Target: DUF2577 domain-containing protein from *Lysinibacillus fusiformis*, possibly one domain of it. MMFKERENVKSEFIVVGKVLQTAPLKVADGAEISVDEGDELIVTKTIKTLIQSGELKIDDKVLMISDNGKYAAIDKVV
Starting binder: a nanobody, numbered sequentially along the chain. QVQLQESGGGLVQAGGSLRLSCAASEHLDSLGTLGWFRQAPGKEREFVAAIVKLIDLTYYADSVKGRFTISRDNAKRTQYLQMSSLKPEDTAVYYCAANRRNLLSKSPERFAYWGQGTQVTVSS

In silico complex, binder last:
């Protein structure tokens, strides 16, 4: 069959996640996936600041970049 | 897993309106993104409209902005594309699409579930 691995298919994409907890940060990516802050979920300074100030709460939405089960949480979405 | 079925396509005169429906086999709560794409003969499938449900964001291709409205009815497990001010260049097979994730994408390869398509023909 095809040389699909040779097509350089981009794996990263932008998703919106929902905060499940803030200490440690856990974010849902859809109904079936959640990730905890650590090796698989890194956060920006903005996200860390929002957590420390109490401005990021459970059920808040966060913009994320997703790549093969790894995530970067970028900022809160209003 | 999720089955999508379009209906409501047909022949309509330029300037007219048409509403497409897409029934899902599951409650829409299991789907983070709902979308519509279209494909004219000899062309690639192109993005039309989408809803990112978690943030209640709708977005549209520039070519349909202001004329088309995407919406949903959770009780009926159905998404809709309301098309107004139709033009001959809107003639295409229209596909509904979905993903369990809340995606910000216009790329068809990012959508996991697809309907069979419904033909819309706009006569001049």
């Amino acid at each position: 069959m095809m040389f699909k691995e040779r097509e350089n298919v981009k794996s990263e994409f932008i998703v919106v996640g929902k905060v499940l907890q803030t200490a440690p940060l856990k974010v849902a990516d859809g109904a079936e996936i959640s990730v905890d802050e650590g090796d698989e979920l890194i956060v920006t300074k903005t996200i860390k600041t929002l957590i420390q100030s109490g401005e990021l709460k459970i059920d808040d939405k966060v913009l994320m970049i997703s790549d093969n089960g790894k995530y970067a949480a970028i900022d809160k979405v209003v | 897993q999720v089955q999508l079925q379009e209906s409501g396509g047909g022949l309509v005169q330029a300037g007219g309106s048409l509403r497409l429906s897409c029934a899902a086999s599951e409650h829409l709560d299991s789907l983070g993104t709902l979308g519509w794409f279209r494909q004219a003969p000899g062309k690639e499938r192109e993005f039309v409209a989408a809803i990112v449900k978690l943030i209640d964001l709708t977005y549209y291709a520039d070519s349909v902005k202001g004329r088309f409205t995407i919406s949903r009815d959770n009780a009926k497990r159905t998404q809709y594309l309301q098309m107004s001010s139709l033009k001959p260049e809107d003639t295409a097979v229209y596909y509904c699409a979905a993903n369990r994730r809340n995606l910000l994408s216009k790329s068809p390869e990012r959508f996991a579930y697809w309907g069979q398509g419904t033909q819309v023909t706009v006569s001049s």

The structures and effects described here are computed, not measured, so every statement about binding is a prediction from modelled complexes.

### Candidate 1: I55M

Ile55 sits in CDR2, where its side chain lies against Val16 and Lys61 of the target. The swap replaces this branched aliphatic residue with methionine, which is also nonpolar but longer and more flexible.

The predicted effect is strongly negative, and the template keeps Ile55. The model finds no reliable placement for this candidate, so there are no new contacts to read. A plausible reason is that a flexible chain suits this spot less well than the compact, branched one.

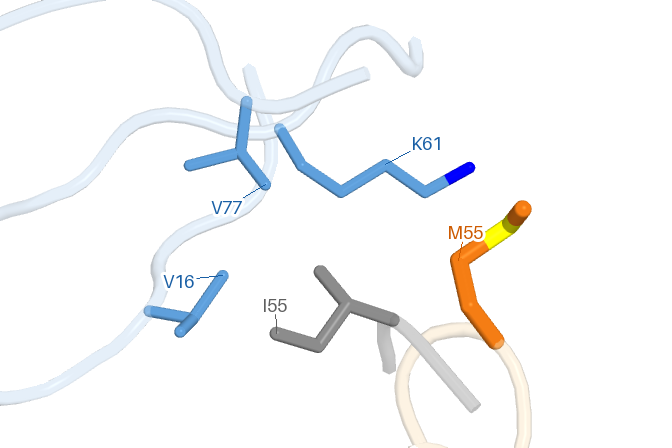
I55M laid onto the template's pose, with the old side chain in gray, the new one in orange and target residues Val16, Lys61 and Val77 in blue. These views use one predicted model apiece and draw its polar contacts as dashes; the text goes by what most predictions agree on, which may be fewer bonds.

### Candidate 2: R101N and L103F

Both swaps fall in CDR3. The binder's Arg101 forms a salt bridge with the target's Asp29, hydrogen-bonds to Ser66 and Tyr71, and also rests against Phe13. Leu103 touches Phe13 too. Asparagine is shorter and uncharged; phenylalanine brings an aromatic ring.

The calculation strongly disfavors the pair, and neither swap is carried forward. The binding pose becomes uncertain. Losing the positive charge opposite Asp29 probably contributes, but the pair cannot show how much belongs to L103F.

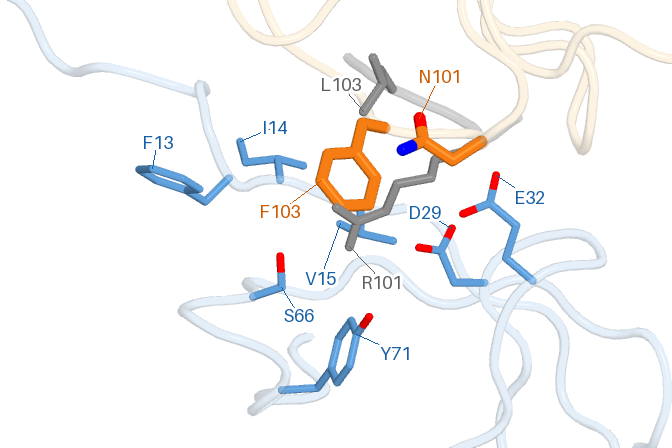
R101N and L103F, shown with target residues Phe13, Ile14, Val15, Asp29, Glu32, Ser66 and Tyr71.

### Candidate 3: L54Y and R101N

The binder's Leu54, in CDR2, covers a patch made of the target's Val16, Gly17, Lys18 and Lys61. Here it becomes tyrosine, larger and aromatic with a polar hydroxyl. In the same candidate, Arg101, with its salt bridge to Asp29, again becomes asparagine.

This combination is predicted to destabilize the complex strongly, so the template is unchanged. No dependable interface is modelled. The missing charge at position 101 is again a likely contributor, which leaves the value of tyrosine at position 54 unresolved.

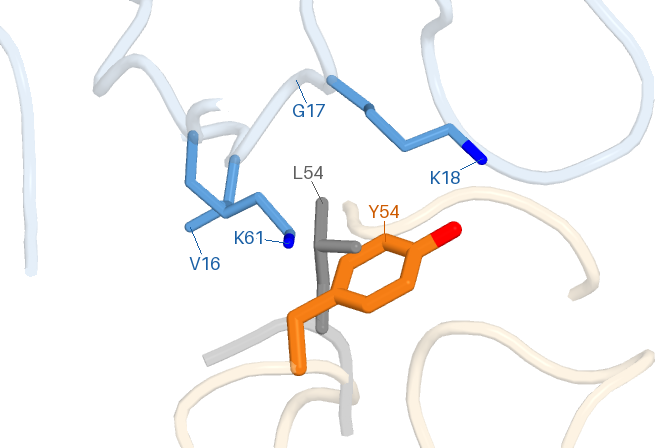
L54Y, shown with target residues Val16, Gly17, Lys18 and Lys61.

### Candidate 4: V52Y and R100W

Val52 in CDR2 makes only slight contact with the target's Val16. Arg100 in CDR3 lies at the edge of the interface, lightly touching Gly30, Ala31 and Glu32. Both swaps introduce large aromatic side chains, and R100W also removes a positive charge.

The predicted effect is strongly negative, and the template stays as it is. The model cannot settle on a pose. Removing a positive charge near the acidic Glu32 may hurt, though the added bulk at position 52 could matter just as much.

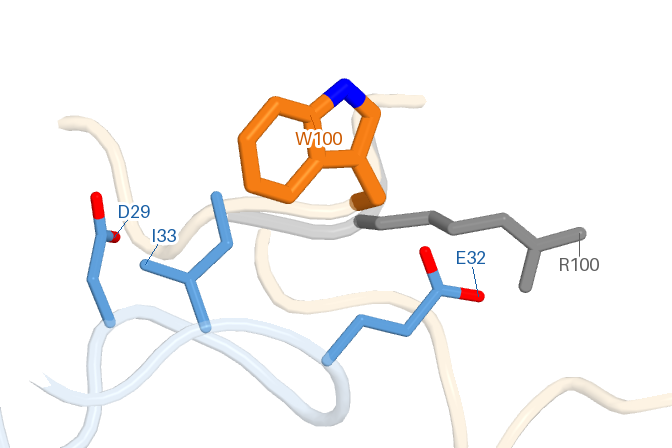
R100W laid onto the template's pose, with target residues Asp29, Glu32 and Ile33.

### Candidate 5: L54F and L104H

Leu54 again covers Val16, Gly17, Lys18 and Lys61 of the target. Leu104, in CDR3, has its side chain against Ile14 and Val16, while its backbone hydrogen-bonds to the backbone of Ile14. One swap puts a nonpolar ring at 54; the other puts a polar imidazole at 104.

Strongly disfavored by the calculation, the pair is set aside. Its pose is too uncertain to interpret. Histidine is a poor chemical match for the aliphatic Ile14 and Val16, which may explain part of the loss; the effect of phenylalanine is not isolated.

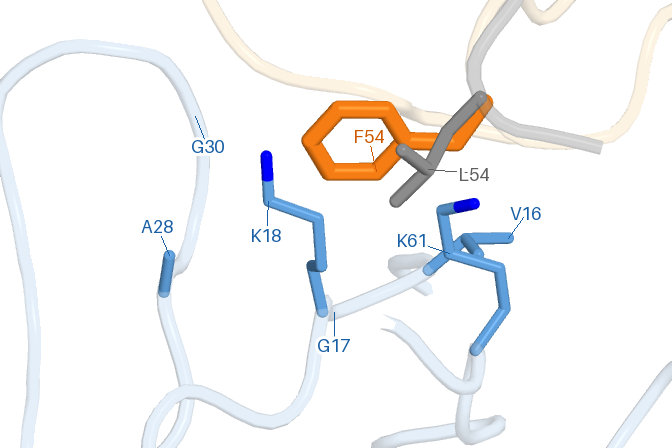
L54F, shown with target residues Val16, Gly17, Lys18, Ala28, Gly30 and Lys61.

### Candidate 6: L54W

This candidate changes position 54 alone. The template's leucine, touching Val16, Gly17, Lys18 and Lys61, gives way to tryptophan, the largest of the standard side chains.

The swap is predicted to stabilize the complex, and L54W enters the template. Trp54 keeps all four of leucine's target contacts and adds Ala28 and Gly30. The likely reason is size: the broad, mostly nonpolar ring system covers more of the target's surface.

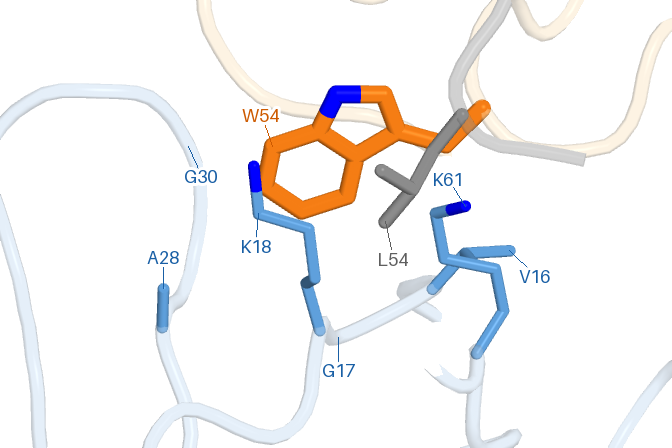
L54W, shown with target residues Val16, Gly17, Lys18, Ala28, Gly30 and Lys61.

### Candidate 7: R100Y and N102P

In the new template, the binder's Arg100 has a light contact with the target's Gly30. Its neighbor Asn102 touches Val16 and forms a backbone-to-backbone hydrogen bond with it. The swaps place tyrosine at 100 and proline at 102.

A strongly negative effect is predicted, and both original residues remain. No trustworthy pose emerges. Proline's ring restricts the backbone and limits its hydrogen bonding, a likely problem where the backbone itself contacts the target, but R100Y may share the blame.

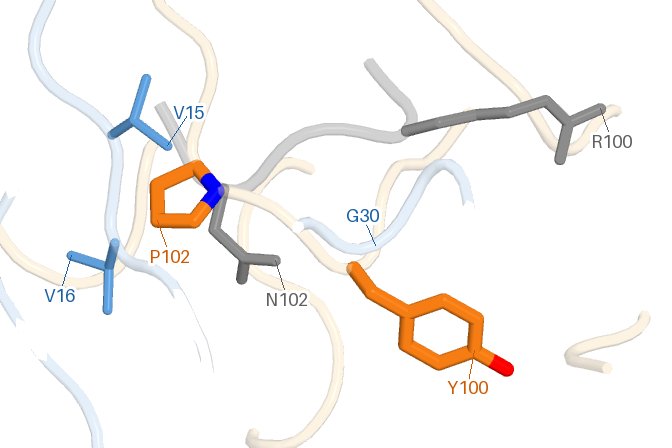
R100Y and N102P, shown with target residues Val15, Val16 and Gly30.

### Candidate 8: V52T and R101K

Val52 has its slight contact with the target's Val16, and Arg101 has its salt bridge with Asp29, a hydrogen bond to Ser66 and contact with Phe13. Threonine is similar in size to valine but more polar. Lysine keeps arginine's positive charge on a different end group.

The calculation disfavors this candidate, though less severely than the earlier setbacks, and the template holds. Lys101 keeps the salt bridge and the Phe13 contact, and trades the hydrogen bond to Ser66 for one to Tyr71. Thr52 loses steady contact, and Ile55 loses Val77. Lysine's simpler end group may replace arginine only in part; V52T could also contribute.

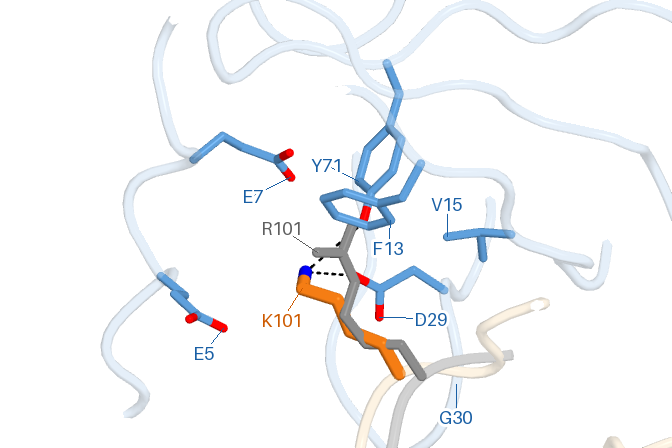
R101K, shown with target residues Glu5, Glu7, Phe13, Val15, Asp29, Gly30 and Tyr71.

### Candidate 9: K53R and W54L

Lys53 in CDR2 has no steady contact with the target, whereas its neighbor Trp54 covers Val16, Gly17, Lys18, Ala28, Gly30 and Lys61. The first swap exchanges one positive residue for another, and the second restores leucine at 54.

The predicted effect is negative, so the template retains Lys53 and Trp54. Arg53 still finds no steady partner, while Leu54 gives up Ala28 and Gly30. The smaller side chain's reduced coverage is the likeliest explanation.

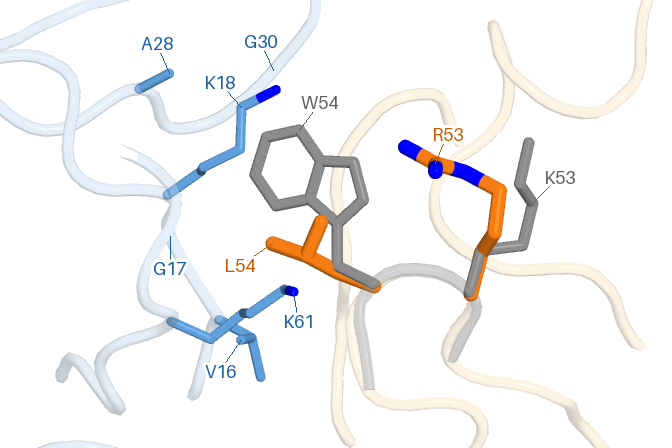
K53R and W54L, shown with target residues Val16, Gly17, Lys18, Ala28, Gly30 and Lys61.

### Candidate 10: N102F and R110Y

Asn102 touches the target's Val16 and shares a backbone-to-backbone hydrogen bond with it. Arg110, further along CDR3, lies against Phe13, and its side chain hydrogen-bonds to the backbone of Lys10 and Glu12. Both polar residues become aromatic.

This pair is predicted to destabilize the complex strongly and is not kept. The modelled placement is unreliable, and the template's contacts do not reveal which swap matters more.

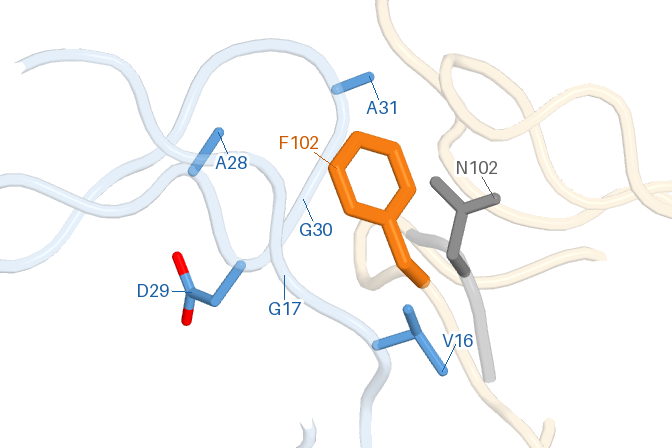
N102F, shown with target residues Val16, Gly17, Ala28, Asp29, Gly30 and Ala31.

### Candidate 11: V52F and R101N

Position 52, with its slight contact to Val16, receives a bulky phenylalanine. Position 101 again exchanges arginine, salt-bridged to the target's Asp29, for uncharged asparagine.

Once more the calculation is strongly unfavorable, and the template is retained. The interface cannot be placed with confidence. Loss of the charge facing Asp29 is a reasonable suspect, although V52F is not tested separately.

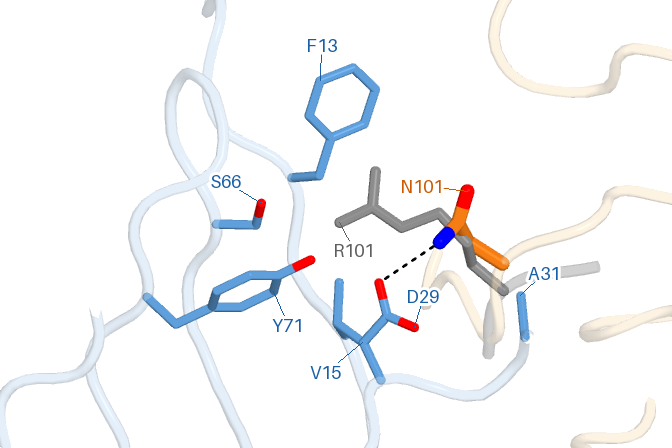
R101N, shown with target residues Phe13, Val15, Asp29, Ala31, Ser66 and Tyr71.

### Candidate 12: S107A

Ser107 belongs to CDR3 but has no steady contact with the target. Alanine removes its hydroxyl and changes little else.

The predicted effect is essentially neutral, and the template keeps serine. Ala107 makes no steady contact either, which fits a position that takes little direct part in the interface.

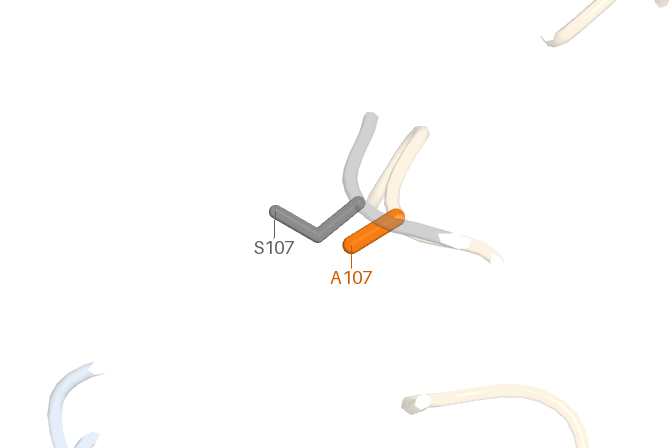
S107A, with no target residue close enough to be drawn.

### Candidate 13: R101H

Now position 101 changes alone. Arg101 contacts the target's Phe13 and Asp29, with a salt bridge to the latter and a hydrogen bond to Ser66. Histidine is shorter and mostly uncharged at neutral pH.

The swap is strongly disfavored by the calculation, and arginine stays. No dependable pose is found. With no second swap to cloud the result, it supports the inference that a long, positively charged side chain matters here.

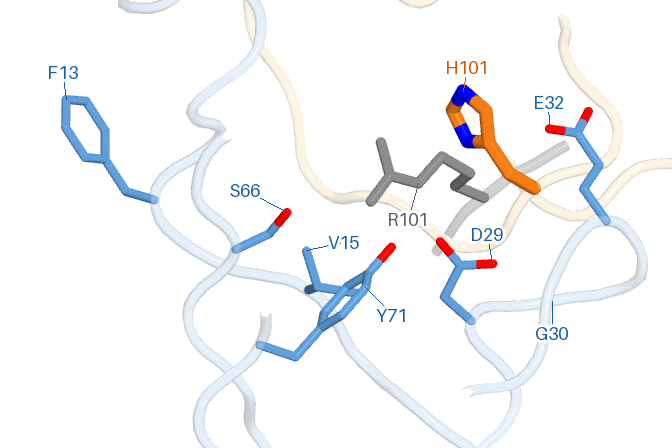
R101H, shown with target residues Phe13, Val15, Asp29, Gly30, Glu32, Ser66 and Tyr71.

### Candidate 14: L103I and L104I

Leu103 touches the target's Phe13. Leu104 touches Ile14 and pairs with it through a backbone-to-backbone hydrogen bond. Both become isoleucine, which is equally nonpolar but branches closer to the backbone.

The predicted effect is positive, and both swaps join the template. Ile103 keeps Phe13; Ile104 keeps its backbone bond and adds contact with Val16. The changed branching may fit this aliphatic surface better, though the two contributions cannot be separated.

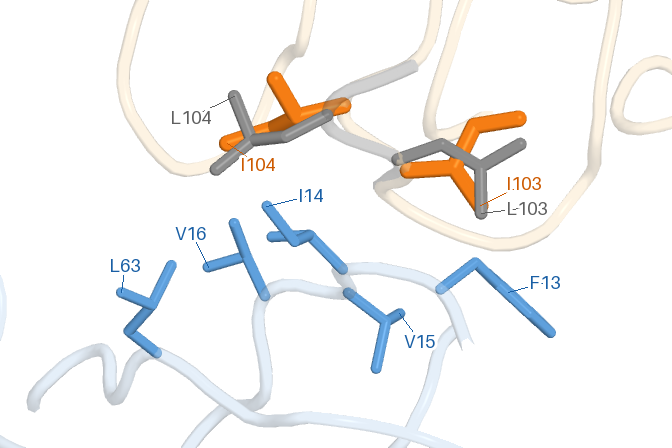
L103I and L104I, shown with target residues Phe13, Ile14, Val15, Val16 and Leu63.

### Candidate 15: I103V and R110A

Ile103 and Arg110 both lie against the target's Phe13, and the arginine side chain also hydrogen-bonds to the backbone of Lys10 and Glu12. The swaps trim both positions, to valine and alanine.

This candidate is favored by the calculation, and both swaps are carried forward. Val103 and Ala110 still touch Phe13, but the hydrogen bonds from position 110 disappear, as does Arg101's contact with Phe13. The contact changes alone do not explain the gain; smaller nonpolar groups may simply suit the space around Phe13.

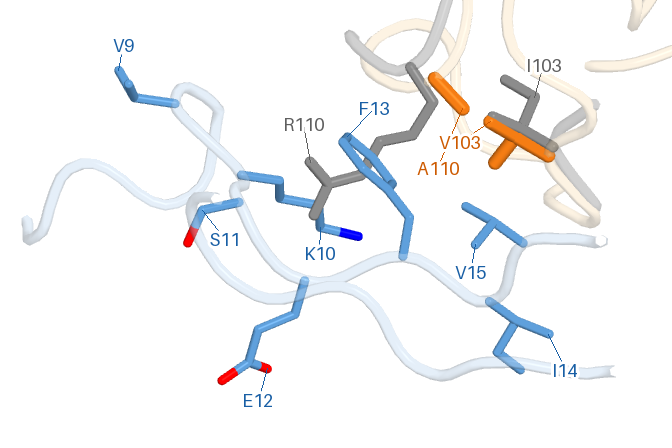
I103V and R110A, shown with target residues Val9, Lys10, Ser11, Glu12, Phe13, Ile14 and Val15.

### Candidate 16: I104V and A110L

Ile104 touches the target's Ile14 and Val16 and keeps its backbone hydrogen bond with Ile14. Ala110 touches Phe13. One swap shortens the aliphatic side chain at 104, while the other enlarges the one at 110.

The pair is predicted to destabilize the complex, and the template stands. Leu110 gains Lys10, but Val104 loses Val16, and Arg101 loses its hydrogen bond to Ser66. Valine's smaller nonpolar surface may account for some of the decline.

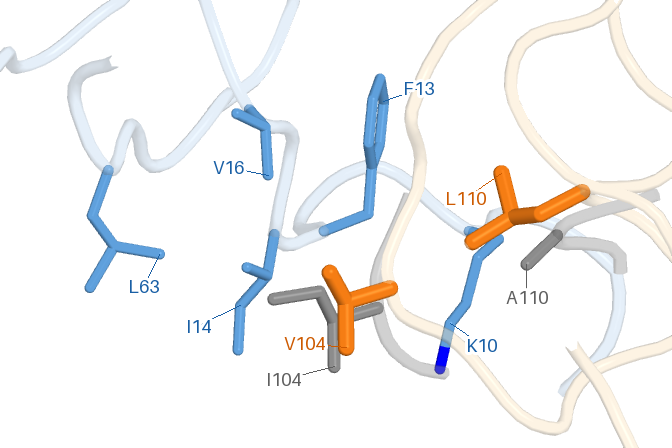
I104V and A110L, shown with target residues Lys10, Phe13, Ile14, Val16 and Leu63.

### The final design and what this target wants

The best design is the template from candidate 15, carrying L54W, L103V, L104I and R110A. Final binder: QVQLQESGGGLVQAGGSLRLSCAASEHLDSLGTLGWFRQAPGKEREFVAAIVKWIDLTYYADSVKGRFTISRDNAKRTQYLQMSSLKPEDTAVYYCAANRRNVISKSPEAFAYWGQGTQVTVSS

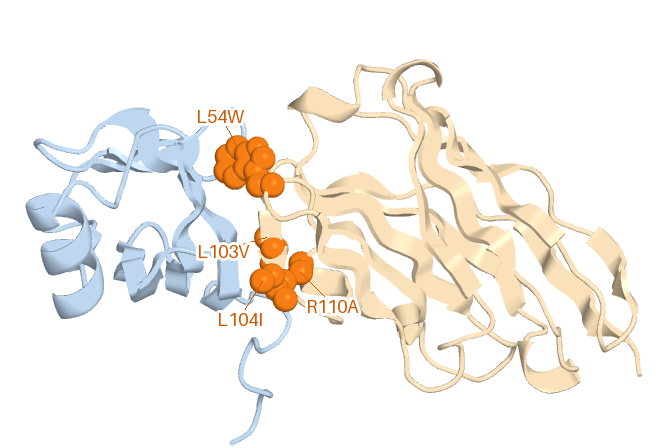
The whole final complex, with the target in pale blue, the binder in pale orange and the side chains that differ from the start as orange spheres.

The calculation strongly favors this design over the start, with moderate confidence in its interface. Whether it binds in reality is unknown.

The predictions favor a large aromatic residue at position 54, specifically tryptophan, spread over Val16, Gly17, Lys18, Ala28, Gly30 and Lys61 of the target. Tyrosine and phenylalanine were tried only alongside other swaps, so they remain unresolved. Beside it, isoleucine is preferred to methionine at position 55.

Position 101 calls for arginine facing Asp29. Histidine alone is strongly disfavored, asparagine fails in every pairing, and lysine, also paired, is the milder loss. Arg100 forms a salt bridge with Glu32 in the final model, and aromatic replacements there fare badly, though never alone.

Against the target's Phe13, Ile14 and Val16, the predictions favor compact aliphatic side chains: valine at 103 and isoleucine at 104, with small alanine at 110. These preferences come from paired swaps and are less certain individually. Asn102 is best left in place, since both replacements tried there coincide with large losses. Position 107 appears tolerant of a small change.

The main things to avoid are losing the positive charge opposite Asp29, shrinking the side chain at 54, and, more tentatively, placing a polar group at 104 or bulk at 52.